Engineer: The target is the archaeal tRNA(fMet)-specific endonuclease VapC, with this sequence: MRSYIVDTYAWVSYFEGKKEFKEAIEENELYTPSIVLAEFSRILVRKRIPQDKRSKTLGFVRKRSLILSLDETNAVKAGEIAEKEGLHLIDGIIYSYVDEDVWLLTGDKHFMNKPFVNLIEGSNAT

The starting minibinder has this sequence: QSPLDRRFVVLYVVAEAQGKDPSDLTFTDEEFREFVEKNRESIEALLKDFDGWLEDISKKFRGEN

Backbone model:
């Protein structure tokens, strides 16, 4: 059993039924950055999921994981990390929570070769 | 799949049925195993409902309404 920071890619993949993400999410301790809730909420609306189902889906995410807030100190640090690591701002915010004990769970190749990342590649060959 | 292999989902569905938060349900590994075996039929029914919900929402994510 491990502890993971779960990004938007990982939550979407879980709800898409991707086996590797299902196993990682159901078997481990999870932390969800609050910015991921914002991205995920936008995706639920874009997919035209009714409000009652969106509420239950977000409810599962909020109760299955510990939600990490972005306070003033961490926001400044996250911006510095994003620039240093060559990440888009949202990815930098998510990556700012990662350390040797709590790895990022993602399928986003922008995190390839970065430390403390569990990158689960999709069905695409390479 | 055995409910023993799905601890975090079991905690979620049991807590929801009791009107509680999953963090309110604290078990040692032995206590969890005993709880599952004592309540297996009820827990399996809750997991079946969860899996049905999960499949329903998964279809919407895949665009399969």
């Amino acid at each position: 059993m491990r502890s993971y920071i779960v990004d938007t890619y990982a939550w979407v993949s879980y709800f898409e039924g991707k086996k590797e993400f299902k196993e990682a999410i159901e078997e481990n301790e999870l932390y969800t950055p609050s910015i991921v809730l914002a991205e995920f909420s936008r995706i639920l609306v874009r997919k035209r999921i009714p409000q009652d189902k969106r509420s239950k889906t977000l409810g599962f995410v909020r109760k299955r994981s510990l939600i990490l807030s972005l306070d003033e100190t961490n926001a400044v640090k996250a911006g510095e990390i994003a620039e240093k690591e060559g990440l888009h701002l949202i990815d930098g915010i998510i990556y700012s929570y990662v350390d040797e004990d709590v790895w990022l769970l993602t399928g986003d190749k922008h995190f390839m070769n970065k430390p403390f990342v569990n990158l689960i590649e999709g069905s695409n060959a390479t | 799949q055995s409910p023993l292999d799905r601890r975090f989902v079991v905690l979620y569905v049991v807590a929801e049925a009791q009107g509680k938060d999953p963090s309110d349900l604290t078990f040692t590994d032995e206590e969890f195993r005993e709880f599952v075996e004592k309540n297996r039929e009820s827990i399996e029914a809750l997991l079946k409902d969860f899996d049905g919900w999960l499949e329903d929402i998964s279809k919407k994510f895949r665009g399969e309404n």

Analyst: All the structures and binding outcomes here are computed predictions, with no measurements behind them.

Engineer: What would you expect F to Y at position 61 of the binder to do to the strength of binding, if anything?

Analyst: It is predicted to weaken binding greatly, so the starting design remains the running best. F61, in the binder's second helix, nestles among target residues V12, F15, E16, F40, L44, K47 and I49, and its backbone hydrogen-bonds to K47. With tyrosine, the binder cannot be placed reliably on the target. The only addition is a hydroxyl, so this largely hydrophobic pocket probably lacks either the room or a polar partner for it.

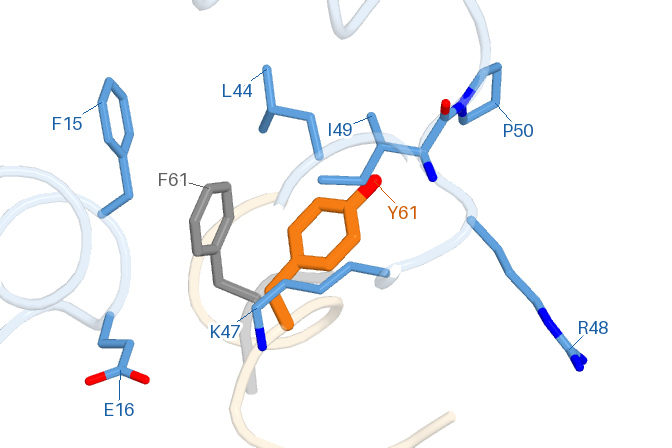
F to Y at position 61 is laid onto the earlier pose near target F15, L44, K47 and I49, with the old side chain gray, the new one orange and target residues blue. Each close-up shows one of several predicted models, with close polar atoms joined by dashes; the text follows the consensus of the predictions, so the two can differ.

Engineer: Is D to E at position 5 tolerated without loss of affinity?

Analyst: Yes, predicted affinity is about unchanged. D5 lies in a binder loop and makes no lasting contact with the target. Glutamate carries the same charge one carbon farther out, yet only grazes target E27. The running best keeps D5.

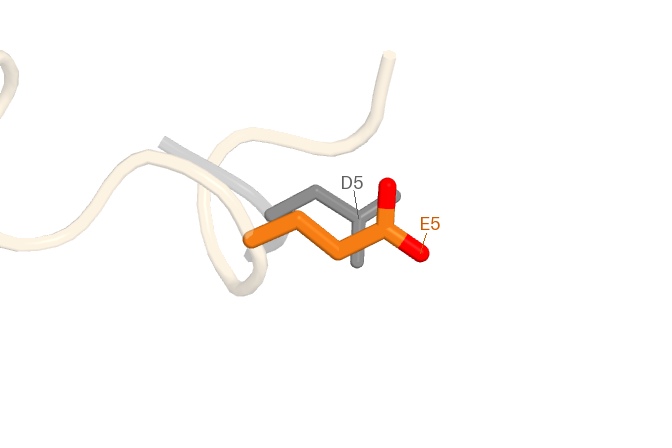
D to E at position 5 is shown with no target residue close enough to draw.

Engineer: How does F to Y at position 50 affect how well the binder recognises the target?

Analyst: Recognition is predicted to suffer, so F50 stays. This second-helix residue rests against target F60. Tyrosine keeps that contact and adds a hydrogen bond to target Y14. One reading is that the bond does not repay the cost of stripping water from the hydroxyl at a hydrophobic site.

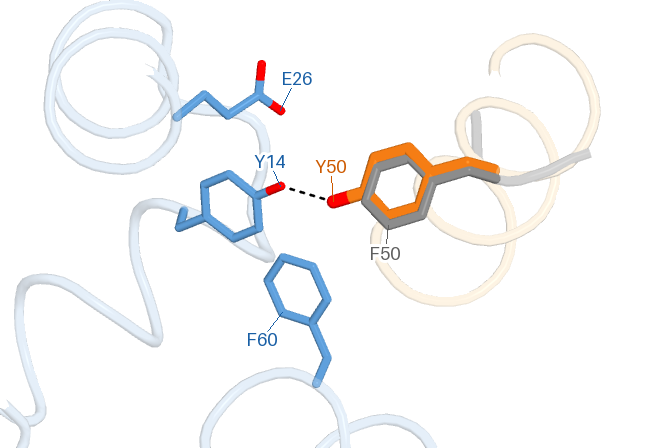
F to Y at position 50 is shown with target Y14, E26 and F60.

Engineer: What should S to V at position 58 do to binding strength?

Analyst: Probably nothing, as the prediction is about level with the running best. S58, in the second helix, hydrogen-bonds to the backbone of target F15. Valine trades that bond for packing against target F15, E16 and G17. Nearby, binder I57 moves from target I49 to K53, and binder F61 loses target V12. The gains and losses seem to cancel, and S58 is retained.

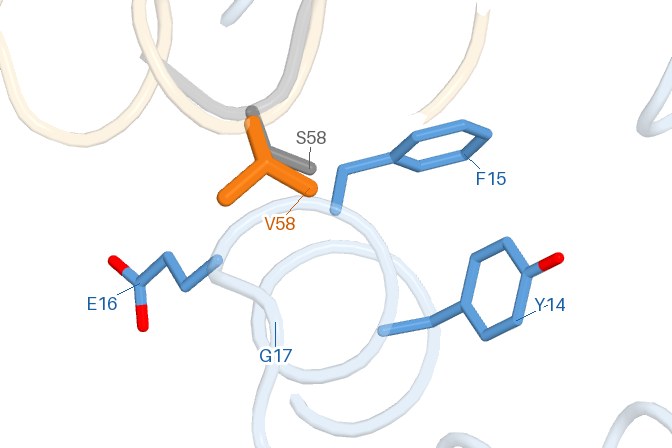
S to V at position 58 is shown beside target Y14, F15, E16 and G17.

Engineer: Can the binder take F to I at position 61 without losing affinity?

Analyst: Yes, modelled affinity is much the same, though F61 stays in the running best. Isoleucine still reaches target E16, F40 and L44 and keeps the backbone bond to K47, while giving up the ring's other contacts. Binder I57 again swaps target I49 for K53, and binder F8 exchanges target M1 and N28 for F60 and K63. The pocket apparently accepts a smaller hydrophobic side chain without a ring.

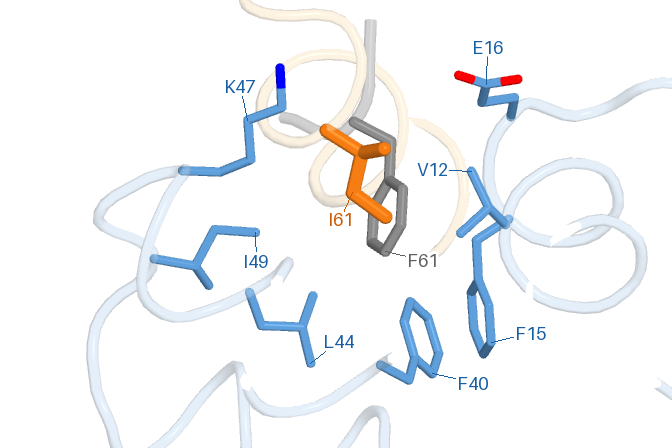
F to I at position 61 is shown among target F15, E16, F40, L44 and K47.

Engineer: What is the effect of S to F at position 58 on recognition?

Analyst: Predicted recognition suffers badly, and the substitution is dropped. Phenylalanine leans on target E16 in place of serine's bond to the target F15 backbone, and the binder shifts position. Binder W53 loses target F60, while binder F8 gains it and leaves target M1 and N28. Since valine gives up the same hydrogen bond harmlessly, the bulk of the ring is the likelier problem.

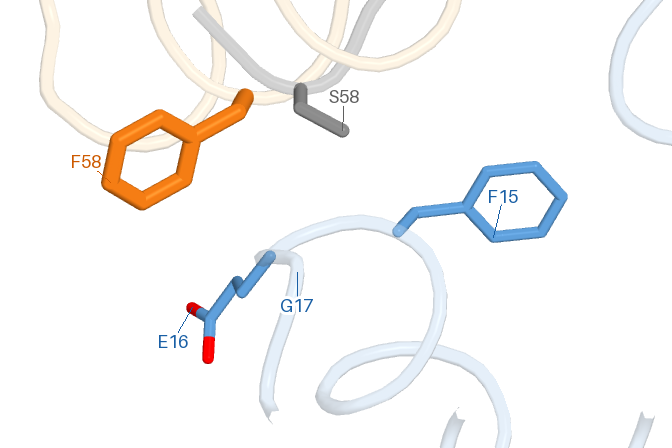
S to F at position 58 is shown next to target F15, E16 and G17.

Engineer: What do you expect F to Q at position 50 to do to the strength of binding?

Analyst: The prediction is a large weakening, so F50 is kept. The original ring lies against target F60, whereas the glutamine variant has no dependable binding arrangement whose contacts could be compared. Together with the tyrosine result, this suggests that the site disfavors polar groups, especially when the ring is lost too.

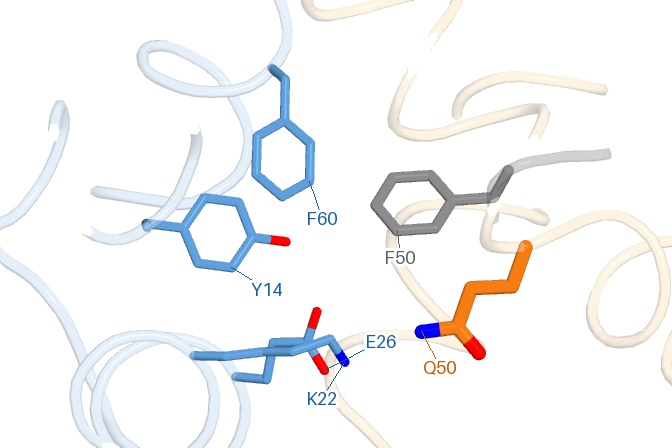
F to Q at position 50 is laid onto the earlier pose near target Y14, K22, E26 and F60.

Engineer: Is D to N at position 56 tolerated with affinity intact?

Analyst: Yes, computed affinity hardly moves. D56, in the second helix, forms a salt bridge with target K53, and asparagine replaces it with a hydrogen bond to the same lysine. A neutral polar partner seems to serve as well as a charged one. With nothing gained, D56 remains.

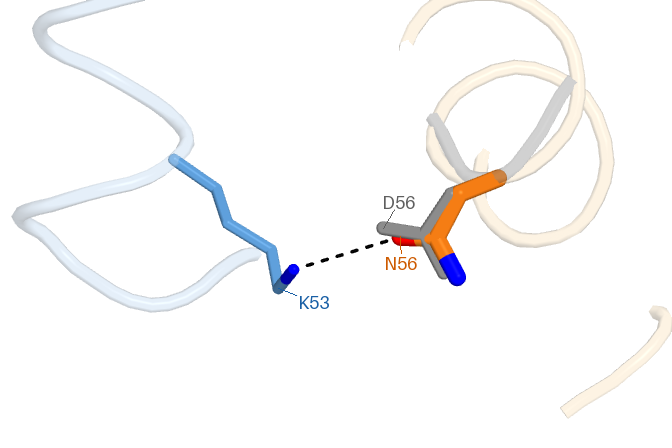
D to N at position 56 is shown with target K53.

Engineer: How does K to W at position 60 affect recognition of the target?

Analyst: Recognition is predicted to improve, and W60 enters the running best. The binder's lysine, in the second helix, touches target I49 and K53. Tryptophan keeps both and extends over target R48 and P50. Binder I57 also gains target K53, although binder S58 loses its bond to target F15. The broad ring plausibly covers this target loop better, and removing a positive charge near target R48 and K53 may help too.

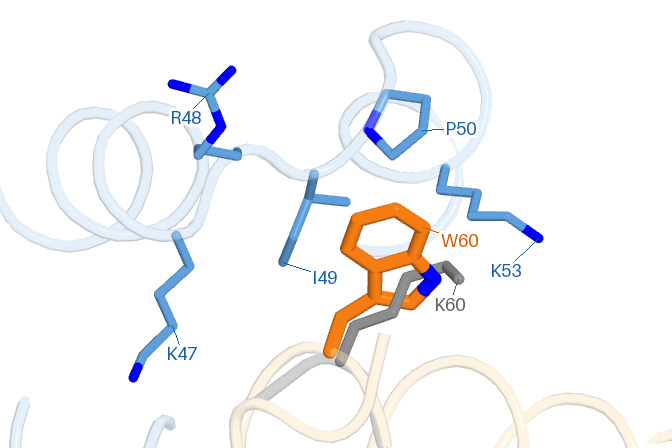
K to W at position 60 is shown with target K47, R48, I49, P50 and K53.

Engineer: What would D to E at position 24 do to binding strength, if anything?

Analyst: Essentially nothing is predicted to change. Neither acidic side chain holds a contact with the target from this binder loop, so the extra length seems to have nothing to act on. The running best keeps D24.

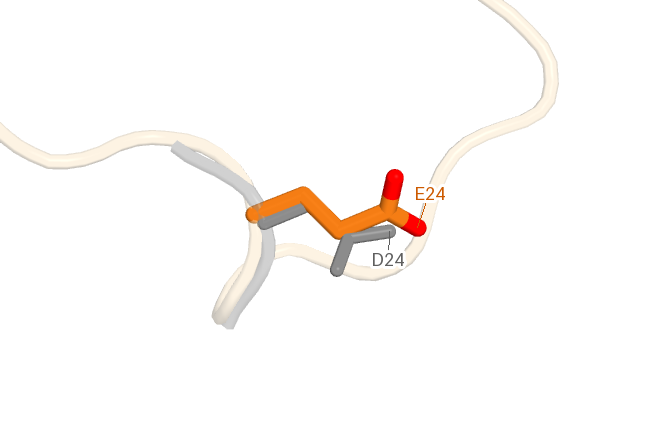
D to E at position 24 is shown with no target residue near enough to appear.

Engineer: Is F to Y at position 8 tolerated without loss of affinity?

Analyst: Yes, expected affinity is about the same, and F8 stays. From the binder's first helix, phenylalanine lies against target M1, E27, N28 and R64. Tyrosine keeps those and adds target E29, and the bond from binder S58 to target F15 returns. These mostly polar surroundings probably accommodate a hydroxyl more easily than those of binder positions 50 and 61.

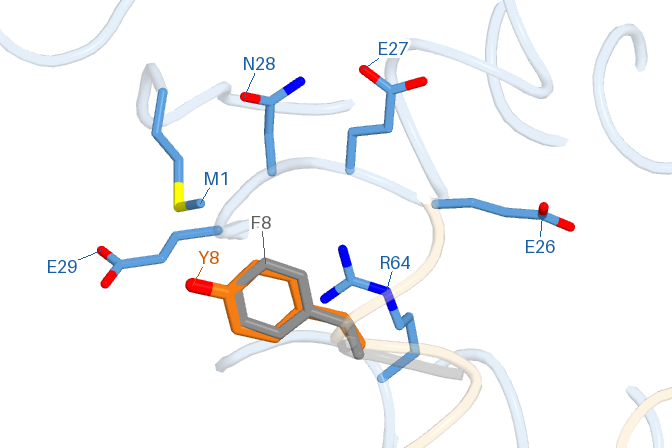
F to Y at position 8 is shown with target M1, E27, N28, E29 and R64.

Engineer: What does F to M at position 61 mean for recognition?

Analyst: Modelled recognition looks essentially the same, so F61 is retained. Methionine keeps target V12, F15, E16 and K47, including the backbone bond, but no longer reaches F40, L44 or I49. Binder I57 also loses target I49, while binder S58 regains its bond to target F15. Isoleucine and methionine cover different parts of the pocket, which suggests that hydrophobic character matters more than exact shape.

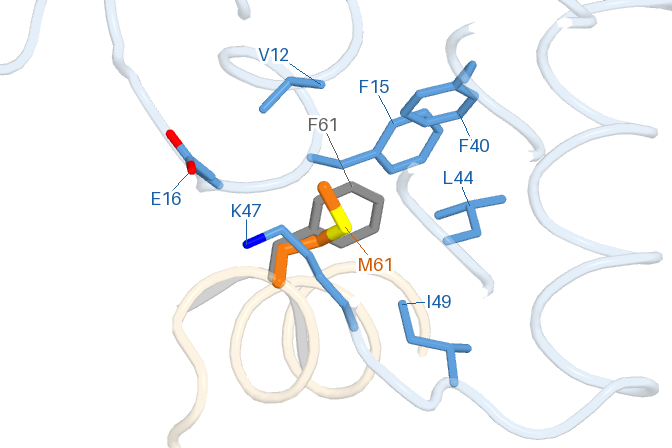
F to M at position 61 is shown among target V12, F15, E16, F40, L44 and K47.

Engineer: What would you expect L to E at position 4 to do to binding strength?

Analyst: No real change is predicted. This position sits in a binder loop, where neither leucine nor glutamate engages the target consistently. That probably explains why even a switch from hydrophobic to charged matters so little. L4 stays.

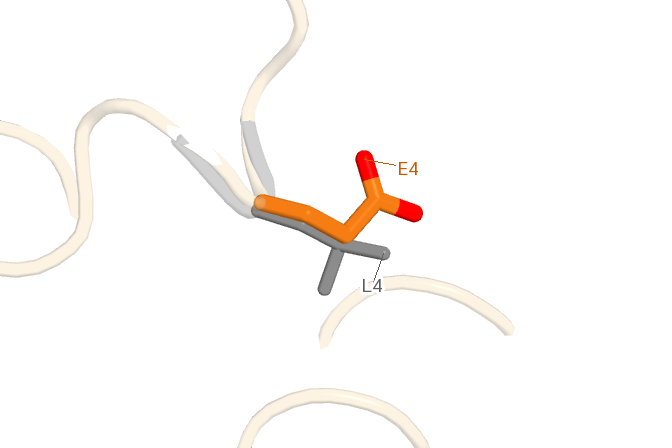
L to E at position 4 is shown with no target residue within drawing range.

Engineer: Does the binder tolerate P to E at position 22 without losing affinity?

Analyst: No, predicted affinity falls, so P22 is kept. This loop proline sits against target K63. Glutamate only brushes target K63 and R64, forming no salt bridge despite their opposite charge, and the return of binder S58's bond to target F15 does not compensate. Proline may contribute both by packing and by stiffening its loop.

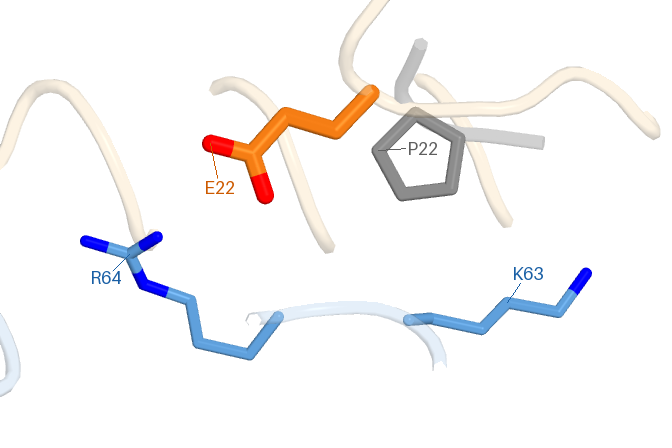
P to E at position 22 is shown near target K63 and R64.

Engineer: How does F to G at position 8 affect how well the binder recognises the target?

Analyst: Predicted recognition improves, and G8 joins W60 in the running best. The ring's contacts with target M1, E27, N28 and R64 vanish. Instead, the backbones of binder G8 and R7 both hydrogen-bond to the backbone of target E26, and binder R6 settles against that glutamate. Removing the side chain probably lets the main chains approach each other. That appears to outweigh bringing binder D5 near the like charge of target E27 and losing binder R62's bond to the target E16 backbone.

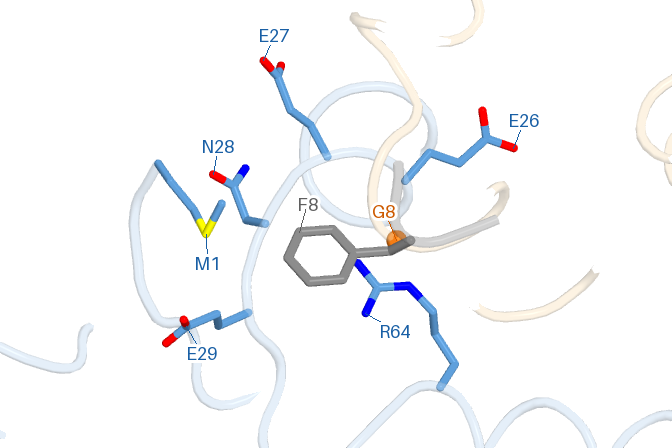
F to G at position 8 is shown with target M1, E26, E27, N28 and R64.

Engineer: What should I to K at position 57 do to the strength of binding?

Analyst: It is expected to weaken binding, so I57 stays. From the second helix, isoleucine fits against target F15, I49 and K53. Lysine keeps only K53 and puts a positive charge beside it. Lost hydrophobic packing and charge repulsion are both plausible causes, even though binder D5 is no longer close to target E27.

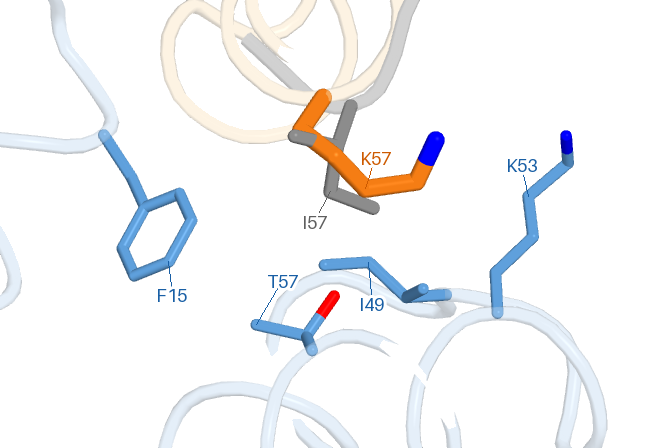
I to K at position 57 is shown with target F15, I49, K53 and T57.

Engineer: Which design is the best overall?

Analyst: It is the one carrying K to W at position 60 and F to G at position 8. It is predicted to bind far better than the starting design, with a confidently modelled interface. Its sequence is: QSPLDRRGVVLYVVAEAQGKDPSDLTFTDEEFREFVEKNRESIEALLKDFDGWLEDISKWFRGEN

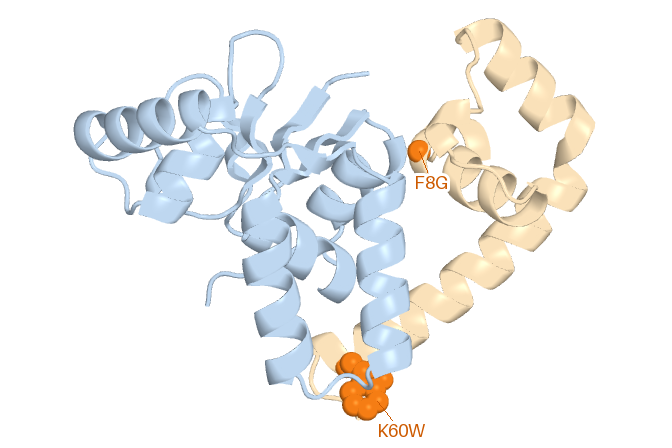
The whole final complex is shown with the target pale blue, the binder pale orange and the changed residues, G8 and W60, as orange spheres.

Engineer: What does this target want from a binder?

Analyst: The predictions favor a hydrophobic face on the binder's second helix. Position 61 takes phenylalanine, isoleucine or methionine in the pocket around target F15, F40 and L44. Binder F50 suits target F60, binder I57 suits target F15 and I49, and a broad tryptophan at position 60 covers the target loop from R48 to P50. Binder W53 and L54 complete this face, though no trial varies them. Position 58 favors something small, such as serine or valine, and position 56 can meet target K53 with aspartate or asparagine.

Elsewhere, they favor glycine at binder position 8, with backbone bonding to target E26, and proline at position 22 against target K63. The substitutions tried at binder loop positions 4, 5 and 24 make little difference. The changes to avoid in the binder are tyrosine at 61, tyrosine or glutamine at 50, a bulky ring at 58, lysine at 57 and glutamate at 22.